The starting design was a 70-residue minibinder set against a DUF1476 domain-containing protein from Rhodospirillaceae.

Target sequence: MSDPFQEREKAFEAKYEHDEALRFRIITRRNKLLGLWVAGEVGITGADADAYAQDLIEYDLTHAGKTDIVDKVRADLAARGIEMSTHRLELRIAKLLHEAEAQVNAELVGKPSH

Starting binder sequence: MSKEELLKEVDRLAEELRKVARKHPDLPGGSFNYINAAKDAEEIKDGLSKGGLEYLIENLRKAIRWLRAQ

Structure prediction before any mutation:
Amino acid sequence: MSDPFQEREKAFEAKYEHDEALRFRIITRRNKLLGLWVAGEVGITGADADAYAQDLIEYDLTHAGKTDIVDKVRADLAARGIEMSTHRLELRIAKLLHEAEAQVNAELVGKPSH
Amino acid sequence: MSKEELLKEVDRLAEELRKVARKHPDLPGGSFNYINAAKDAEEIKDGLSKGGLEYLIENLRKAIRWLRAQ
Repeated sequence: MSDPFQEREKAFEAKYEHDEALRFRIITRRNKLLGLWVAGEVGITGADADAYAQDLIEYDLTHAGKTDIVDKVRADLAARGIEMSTHRLELRIAKLLHEAEAQVNAELVGKPSH
Repeated sequence: MSKEELLKEVDRLAEELRKVARKHPDLPGGSFNYINAAKDAEEIKDGLSKGGLEYLIENLRKAIRWLRAQ
């Protein structure tokens, strides 16, 4: 049957099909939030947390459409001794996508039309 | 190109993207999405490898080409 995570990814793609700039902004924001969350889980702070978030942004940027970011994050957590189920990680990523959408859209509402 | 040269190219393309986007104020979401995308690119560039910078540059060039065709 259909994979709920894949269905959410597909719905997001459809929603932003004609606004590549907005899609770029939302996905980059999600990956930043995800990277900072993962860093927190493994006890990494400050510049090292920022570096991990940047690594995740680059990973997704260079592997778009052909990579499962879930597998990347699970491997990174496992390397630091944290086992996270695919299902729980997918739920977290979905929540962070909605948070990223909210943040980026709030930034648009506060800007003049120009 | 060196990493420093790629970083300068990101800055040049981000400025060009803002410039072209301002010529299209009547797009849905307006020029704002492209101006803010340029800012976001400038914010992430320093954390990217040379390979990541090349992909970012390609994405900026695509956005500029699309806007110029509108």

The binder's second helix lay across target Ala21, Leu22 and Arg25, with binder Asp40 forming a salt bridge to that arginine. The following loop met target Glu58, and the third helix rested against target Phe24, Leu61 and Thr62. All structures and effects came from predicting and comparing interfaces, not from measurement. Each trial was judged against the parent sequence, the best design up to that point.

## Trial 1: position 36

Tryptophan was tried in place of binder Asn36, which leaned on target Arg25 from the second helix. Predicted affinity fell. The variant could not be placed reliably, so crowding by the large ring is only a possible cause.

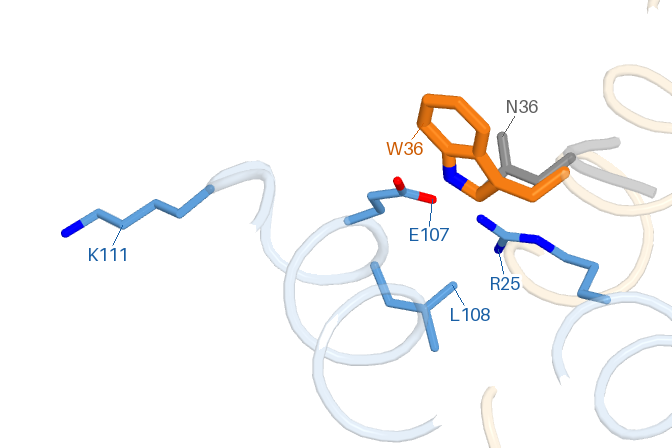
Tryptophan in place of Asn36 near target Arg25 and Leu108, with the old side chain gray, the new one orange and target residues blue. The close-ups each come from a single predicted structure, whose polar contacts are dashed; only those that persist from model to model count as bonds in the text.

## Trial 2: position 56

In the third helix, aspartate went in place of Leu56, a contact of target Phe24. The substitution was predicted to destabilize the complex. No dependable pose emerged, but a charged group is probably a poor partner for that aromatic ring.

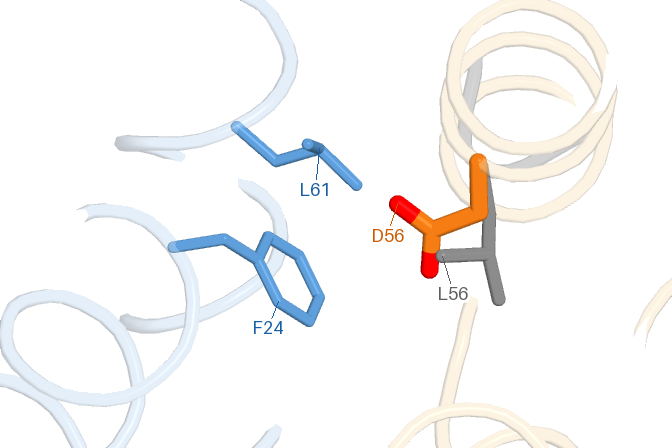
Aspartate in place of Leu56, overlaid on the parent's pose, with target Phe24 and Leu61.

## Trial 3: position 32

Methionine was put in place of Phe32, which touched target Lys111 and Pro112 from the second helix. Computed binding held level, and phenylalanine stayed. Methionine found no lasting partner, suggesting that the ring's contacts contributed little.

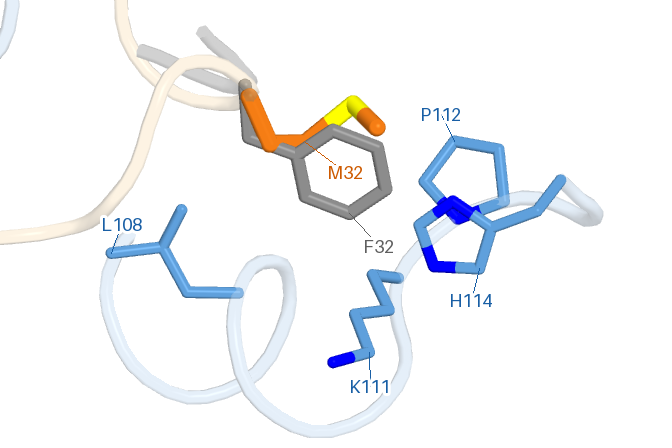
Methionine in place of Phe32, with target Lys111 and Pro112.

## Trial 4: position 36

Glutamine was tested in place of Asn36, beside target Arg25. The modelled interface deteriorated. The pose was too uncertain to show why a longer amide fared worse.

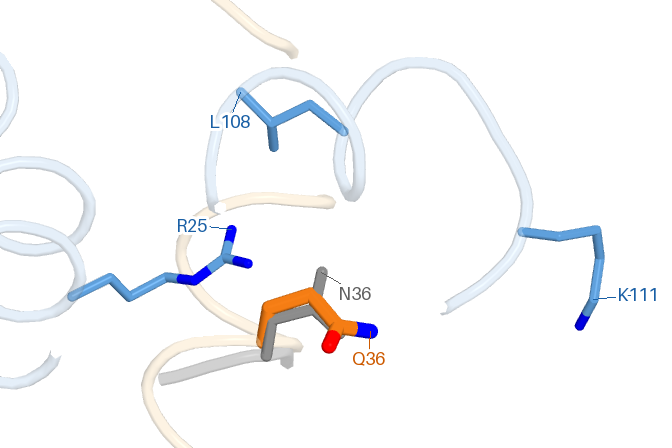
Glutamine in place of Asn36, with target Arg25, Leu108 and Lys111.

## Trial 5: position 55

Lysine went in place of Tyr55, a third-helix residue lying against target Leu61 and Thr62. Predicted affinity rose, and the substitution was kept. Lysine still touched Leu61, while binder Ile44 reached target Phe24 and binder Leu48 reached target Leu61. Removing the ring may have let these nonpolar residues settle closer.

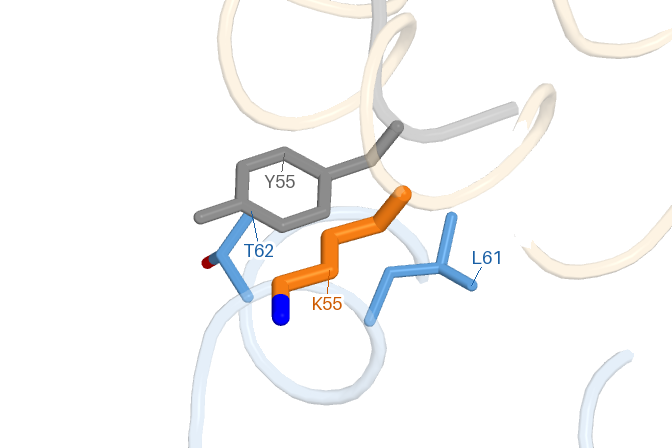
Lysine in place of Tyr55, with target Leu61 and Thr62.

## Trial 6: position 36

Methionine was tried in place of Asn36, the neighbor of target Arg25. Computed binding went up, and this variant became the parent sequence. Methionine also lay against Arg25. A flexible nonpolar chain may suit the arginine's hydrocarbon stem better than an amide or a bulky ring, although glutamine and tryptophan were tested before Lys55 was present.

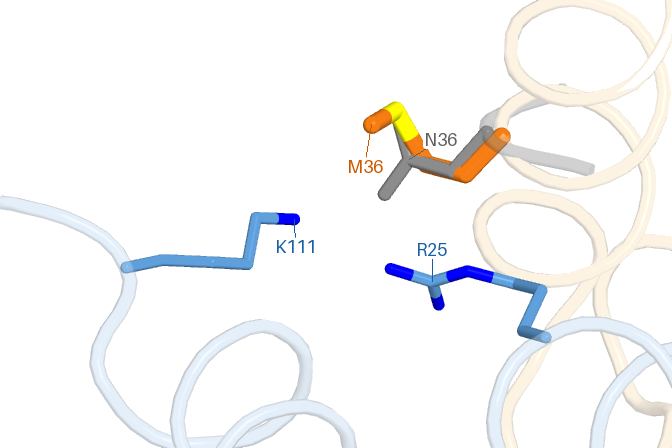
Methionine in place of Asn36, with target Arg25 and Lys111.

## Trial 7: position 33

Glutamine was put in place of second-helix Asn33, which hydrogen-bonded to target Asp19 and Arg25 and touched Ala21, Leu22 and Leu108. Computed binding went down. Only the Asp19 bond survived, so the longer side chain probably fitted this niche poorly.

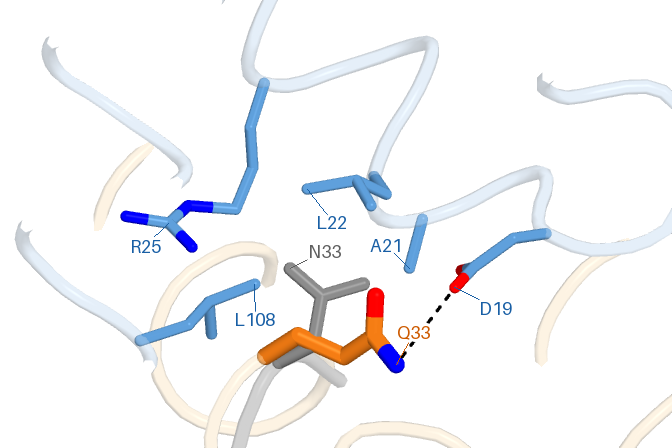
Glutamine in place of Asn33, with target Asp19, Leu22 and Arg25.

## Trial 8: position 48

In the binder's loop, glutamine went in place of Leu48, which rested on target Glu58 and Leu61. Predicted affinity fell sharply. There was no trustworthy pose to inspect, but loss of nonpolar contact with Leu61 is a plausible cause.

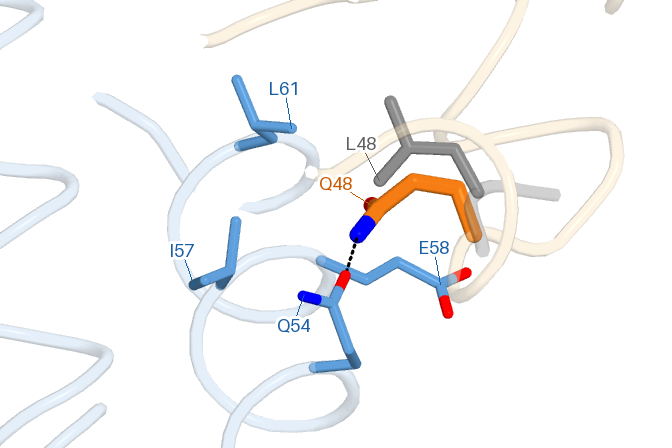
Glutamine in place of Leu48, with target Ile57, Glu58 and Leu61.

## Trial 9: position 59

Isoleucine was tested in place of Asn59, which only grazed target Leu61 from the third helix. The modelled interface improved greatly, and the substitution was carried forward. Isoleucine settled against target Glu20 and Phe24. Binder Asp40 also reached Phe24, while binder Asn33 lost touch with target Ala21. Fuller burial of the aromatic ring likely explains the gain.

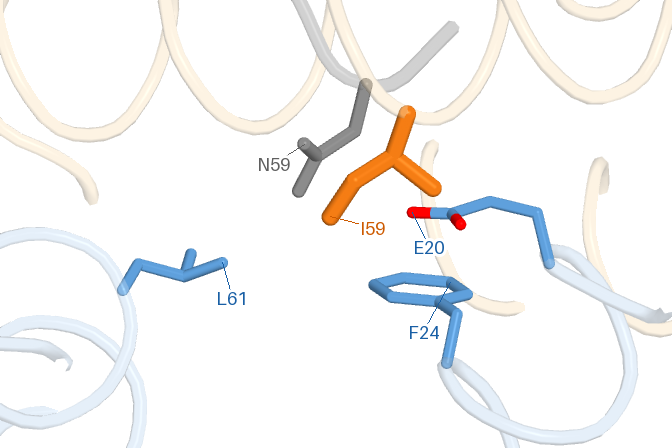
Isoleucine in place of Asn59, with target Glu20, Phe24 and Leu61.

## Trial 10: position 66

Late in the third helix, glutamate was put in place of Trp66, which brushed target His18. The substitution was predicted to stabilize the complex and was retained. Glutamate contacted target His18 and Glu20 and hydrogen-bonded to the Glu20 backbone. Binder Lys62 gained a salt bridge to Glu20 and a hydrogen bond to the backbone of target Glu17. The smaller residue may have allowed the helix a closer approach.

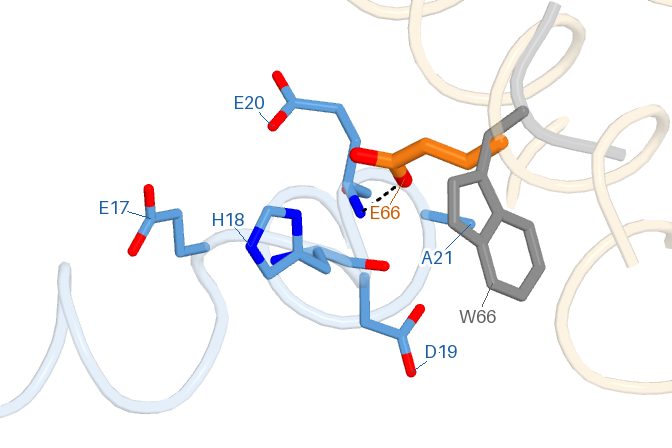
Glutamate in place of Trp66, with target Glu17, His18 and Glu20.

## Trial 11: position 66

Leucine was then tried in place of Glu66, the partner of target His18 and Glu20. Predicted affinity was essentially unchanged, so glutamate remained. Leucine touched both residues without the backbone hydrogen bond, and binder Ala63 reached Glu20. Binder Asp40 lost its salt bridge, and binder Lys62 its bond to target Glu17. The earlier gain may therefore have owed more to removing tryptophan than to adding charge.

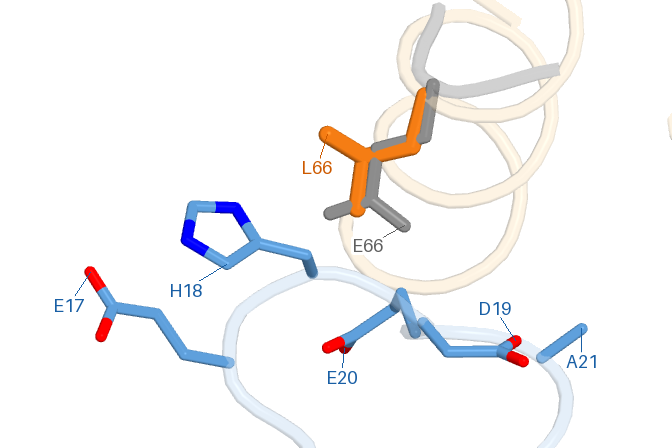
Leucine in place of Glu66, with target His18 and Glu20.

## Trial 12: position 43

Tyrosine went in place of Glu43, a second-helix residue with no consistent target contact. Computed binding stayed about the same, and the parent sequence stood. Tyrosine likewise found no partner, probably because this position lies outside the interface.

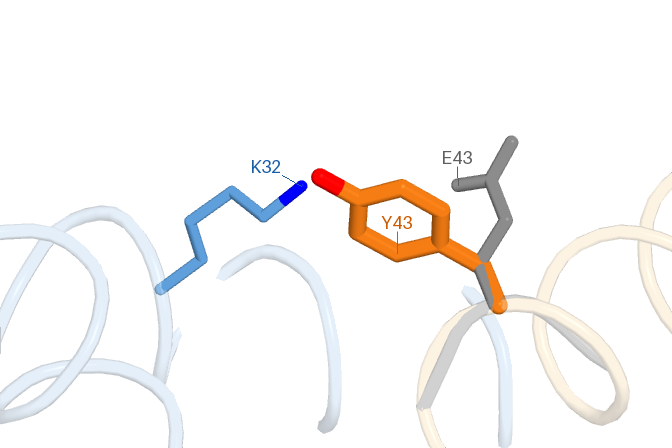
Tyrosine in place of Glu43, with target Lys32.

## Trial 13: position 47

At the end of the second helix, threonine was tested in place of Gly47, which skimmed target Gln54. The modelled interface neither improved nor deteriorated, and glycine was kept. Threonine touched and hydrogen-bonded to Gln54, but binder Ile44 lost its backbone bond to that residue, possibly an even exchange.

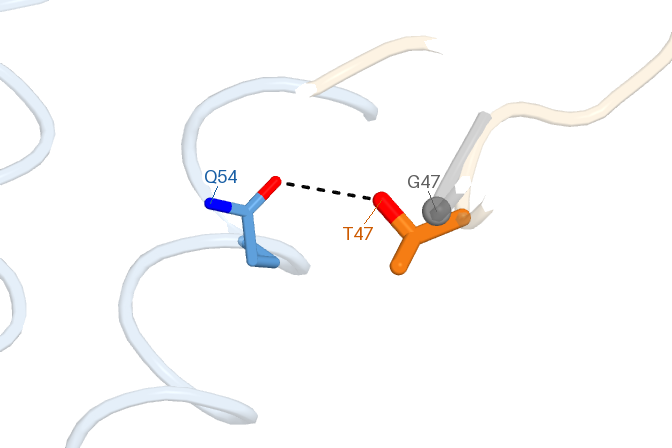
Threonine in place of Gly47, with target Gln54.

## Trial 14: position 49

Histidine was put in place of loop residue Ser49, which held target Glu58 through backbone and side-chain hydrogen bonds. Predicted affinity held steady, and serine stayed. Histidine preserved that bonding and added packing against Glu58, apparently to little effect.

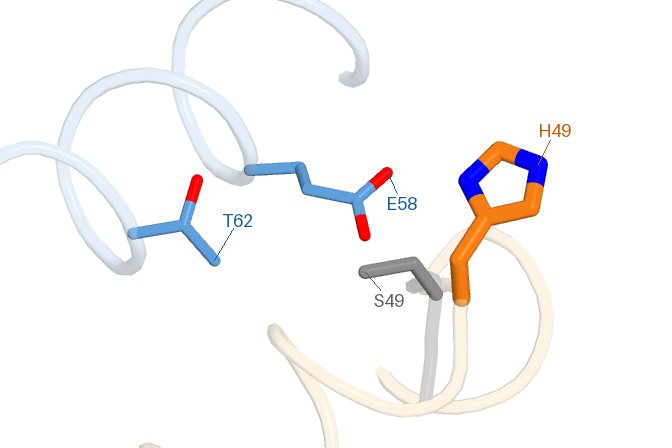
Histidine in place of Ser49, with target Glu58 and Thr62.

## Trial 15: position 41

Tyrosine was tried in place of Ala41, which sat against target Phe24 from the second helix. Computed binding went down steeply. Tyrosine still touched Phe24, but binder Ala37 parted from target Ala21, suggesting that the large ring wedged the helices apart.

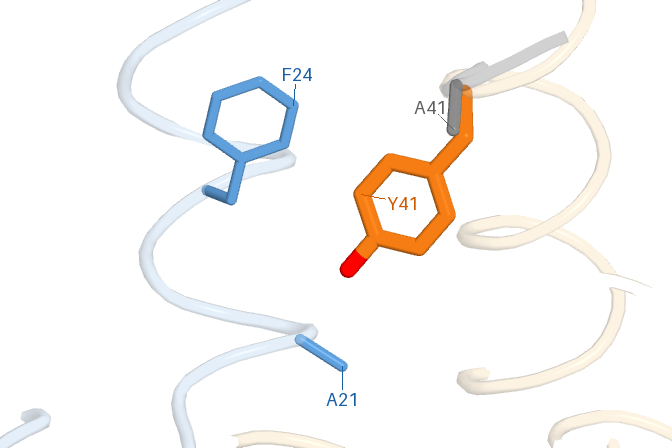
Tyrosine in place of Ala41, with target Ala21 and Phe24.

## Trial 16: position 32

Tyrosine went in place of Phe32, which by then contacted target Glu107, Leu108 and Lys111. The substitution left predicted affinity much as it was and was not adopted. Only the Glu107 contact remained, again implying a tolerant position.

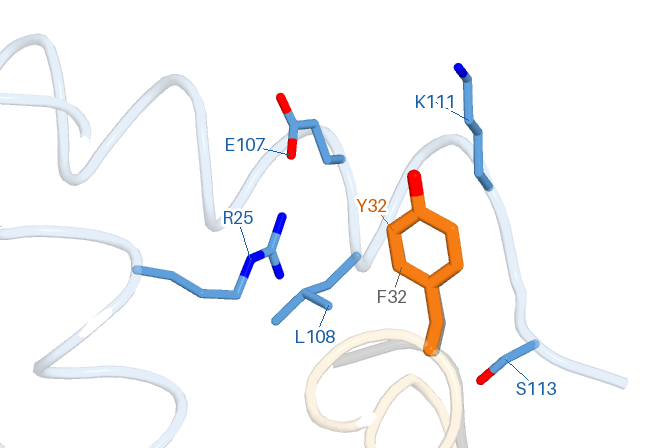
Tyrosine in place of Phe32, with target Glu107, Leu108 and Lys111.

## The resulting design

The best design carried methionine in place of Asn36, lysine in place of Tyr55, isoleucine in place of Asn59 and glutamate in place of Trp66. Its interface was modelled with confidence, and its computed binding was far above that of the start.

Final binder sequence: MSKEELLKEVDRLAEELRKVARKHPDLPGGSFNYIMAAKDAEEIKDGLSKGGLEKLIEILRKAIRELRAQ

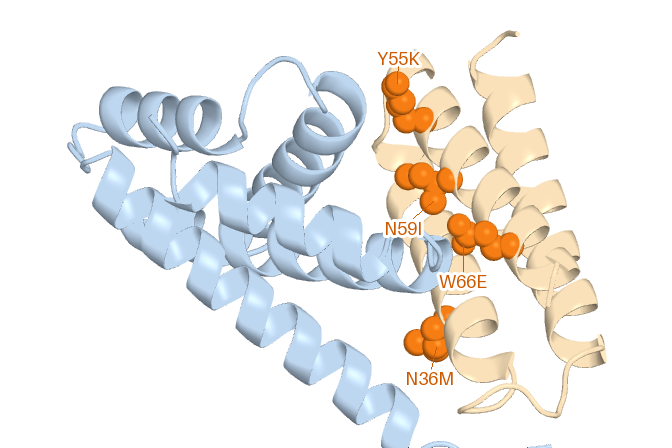
The final complex, with the target pale blue, the binder pale orange and side chains that differ from the start as orange spheres.

The predictions favored nonpolar cover for target Phe24, supplied by binder Ile44, Leu56 and especially Ile59, with a small alanine at position 41. They also favored leucine at binder position 48 against target Leu61, and methionine at 36 along target Arg25. Lysine was preferred to tyrosine at 55, and glutamate or leucine served at 66. Among polar contacts, the short Asn33 suited its niche beside target Arg25, and either serine or histidine at 49 could bond to target Glu58. Binder Asp40 and Lys62 formed salt bridges with target Arg25 and Glu20, respectively, but were never varied.

Binder positions 32, 43 and 47 tolerated the substitutions tried without benefiting. The predictions argued against polar replacements for Leu48 or Leu56, glutamine at 33 or 36, and bulky rings at 36, 66 and above all 41.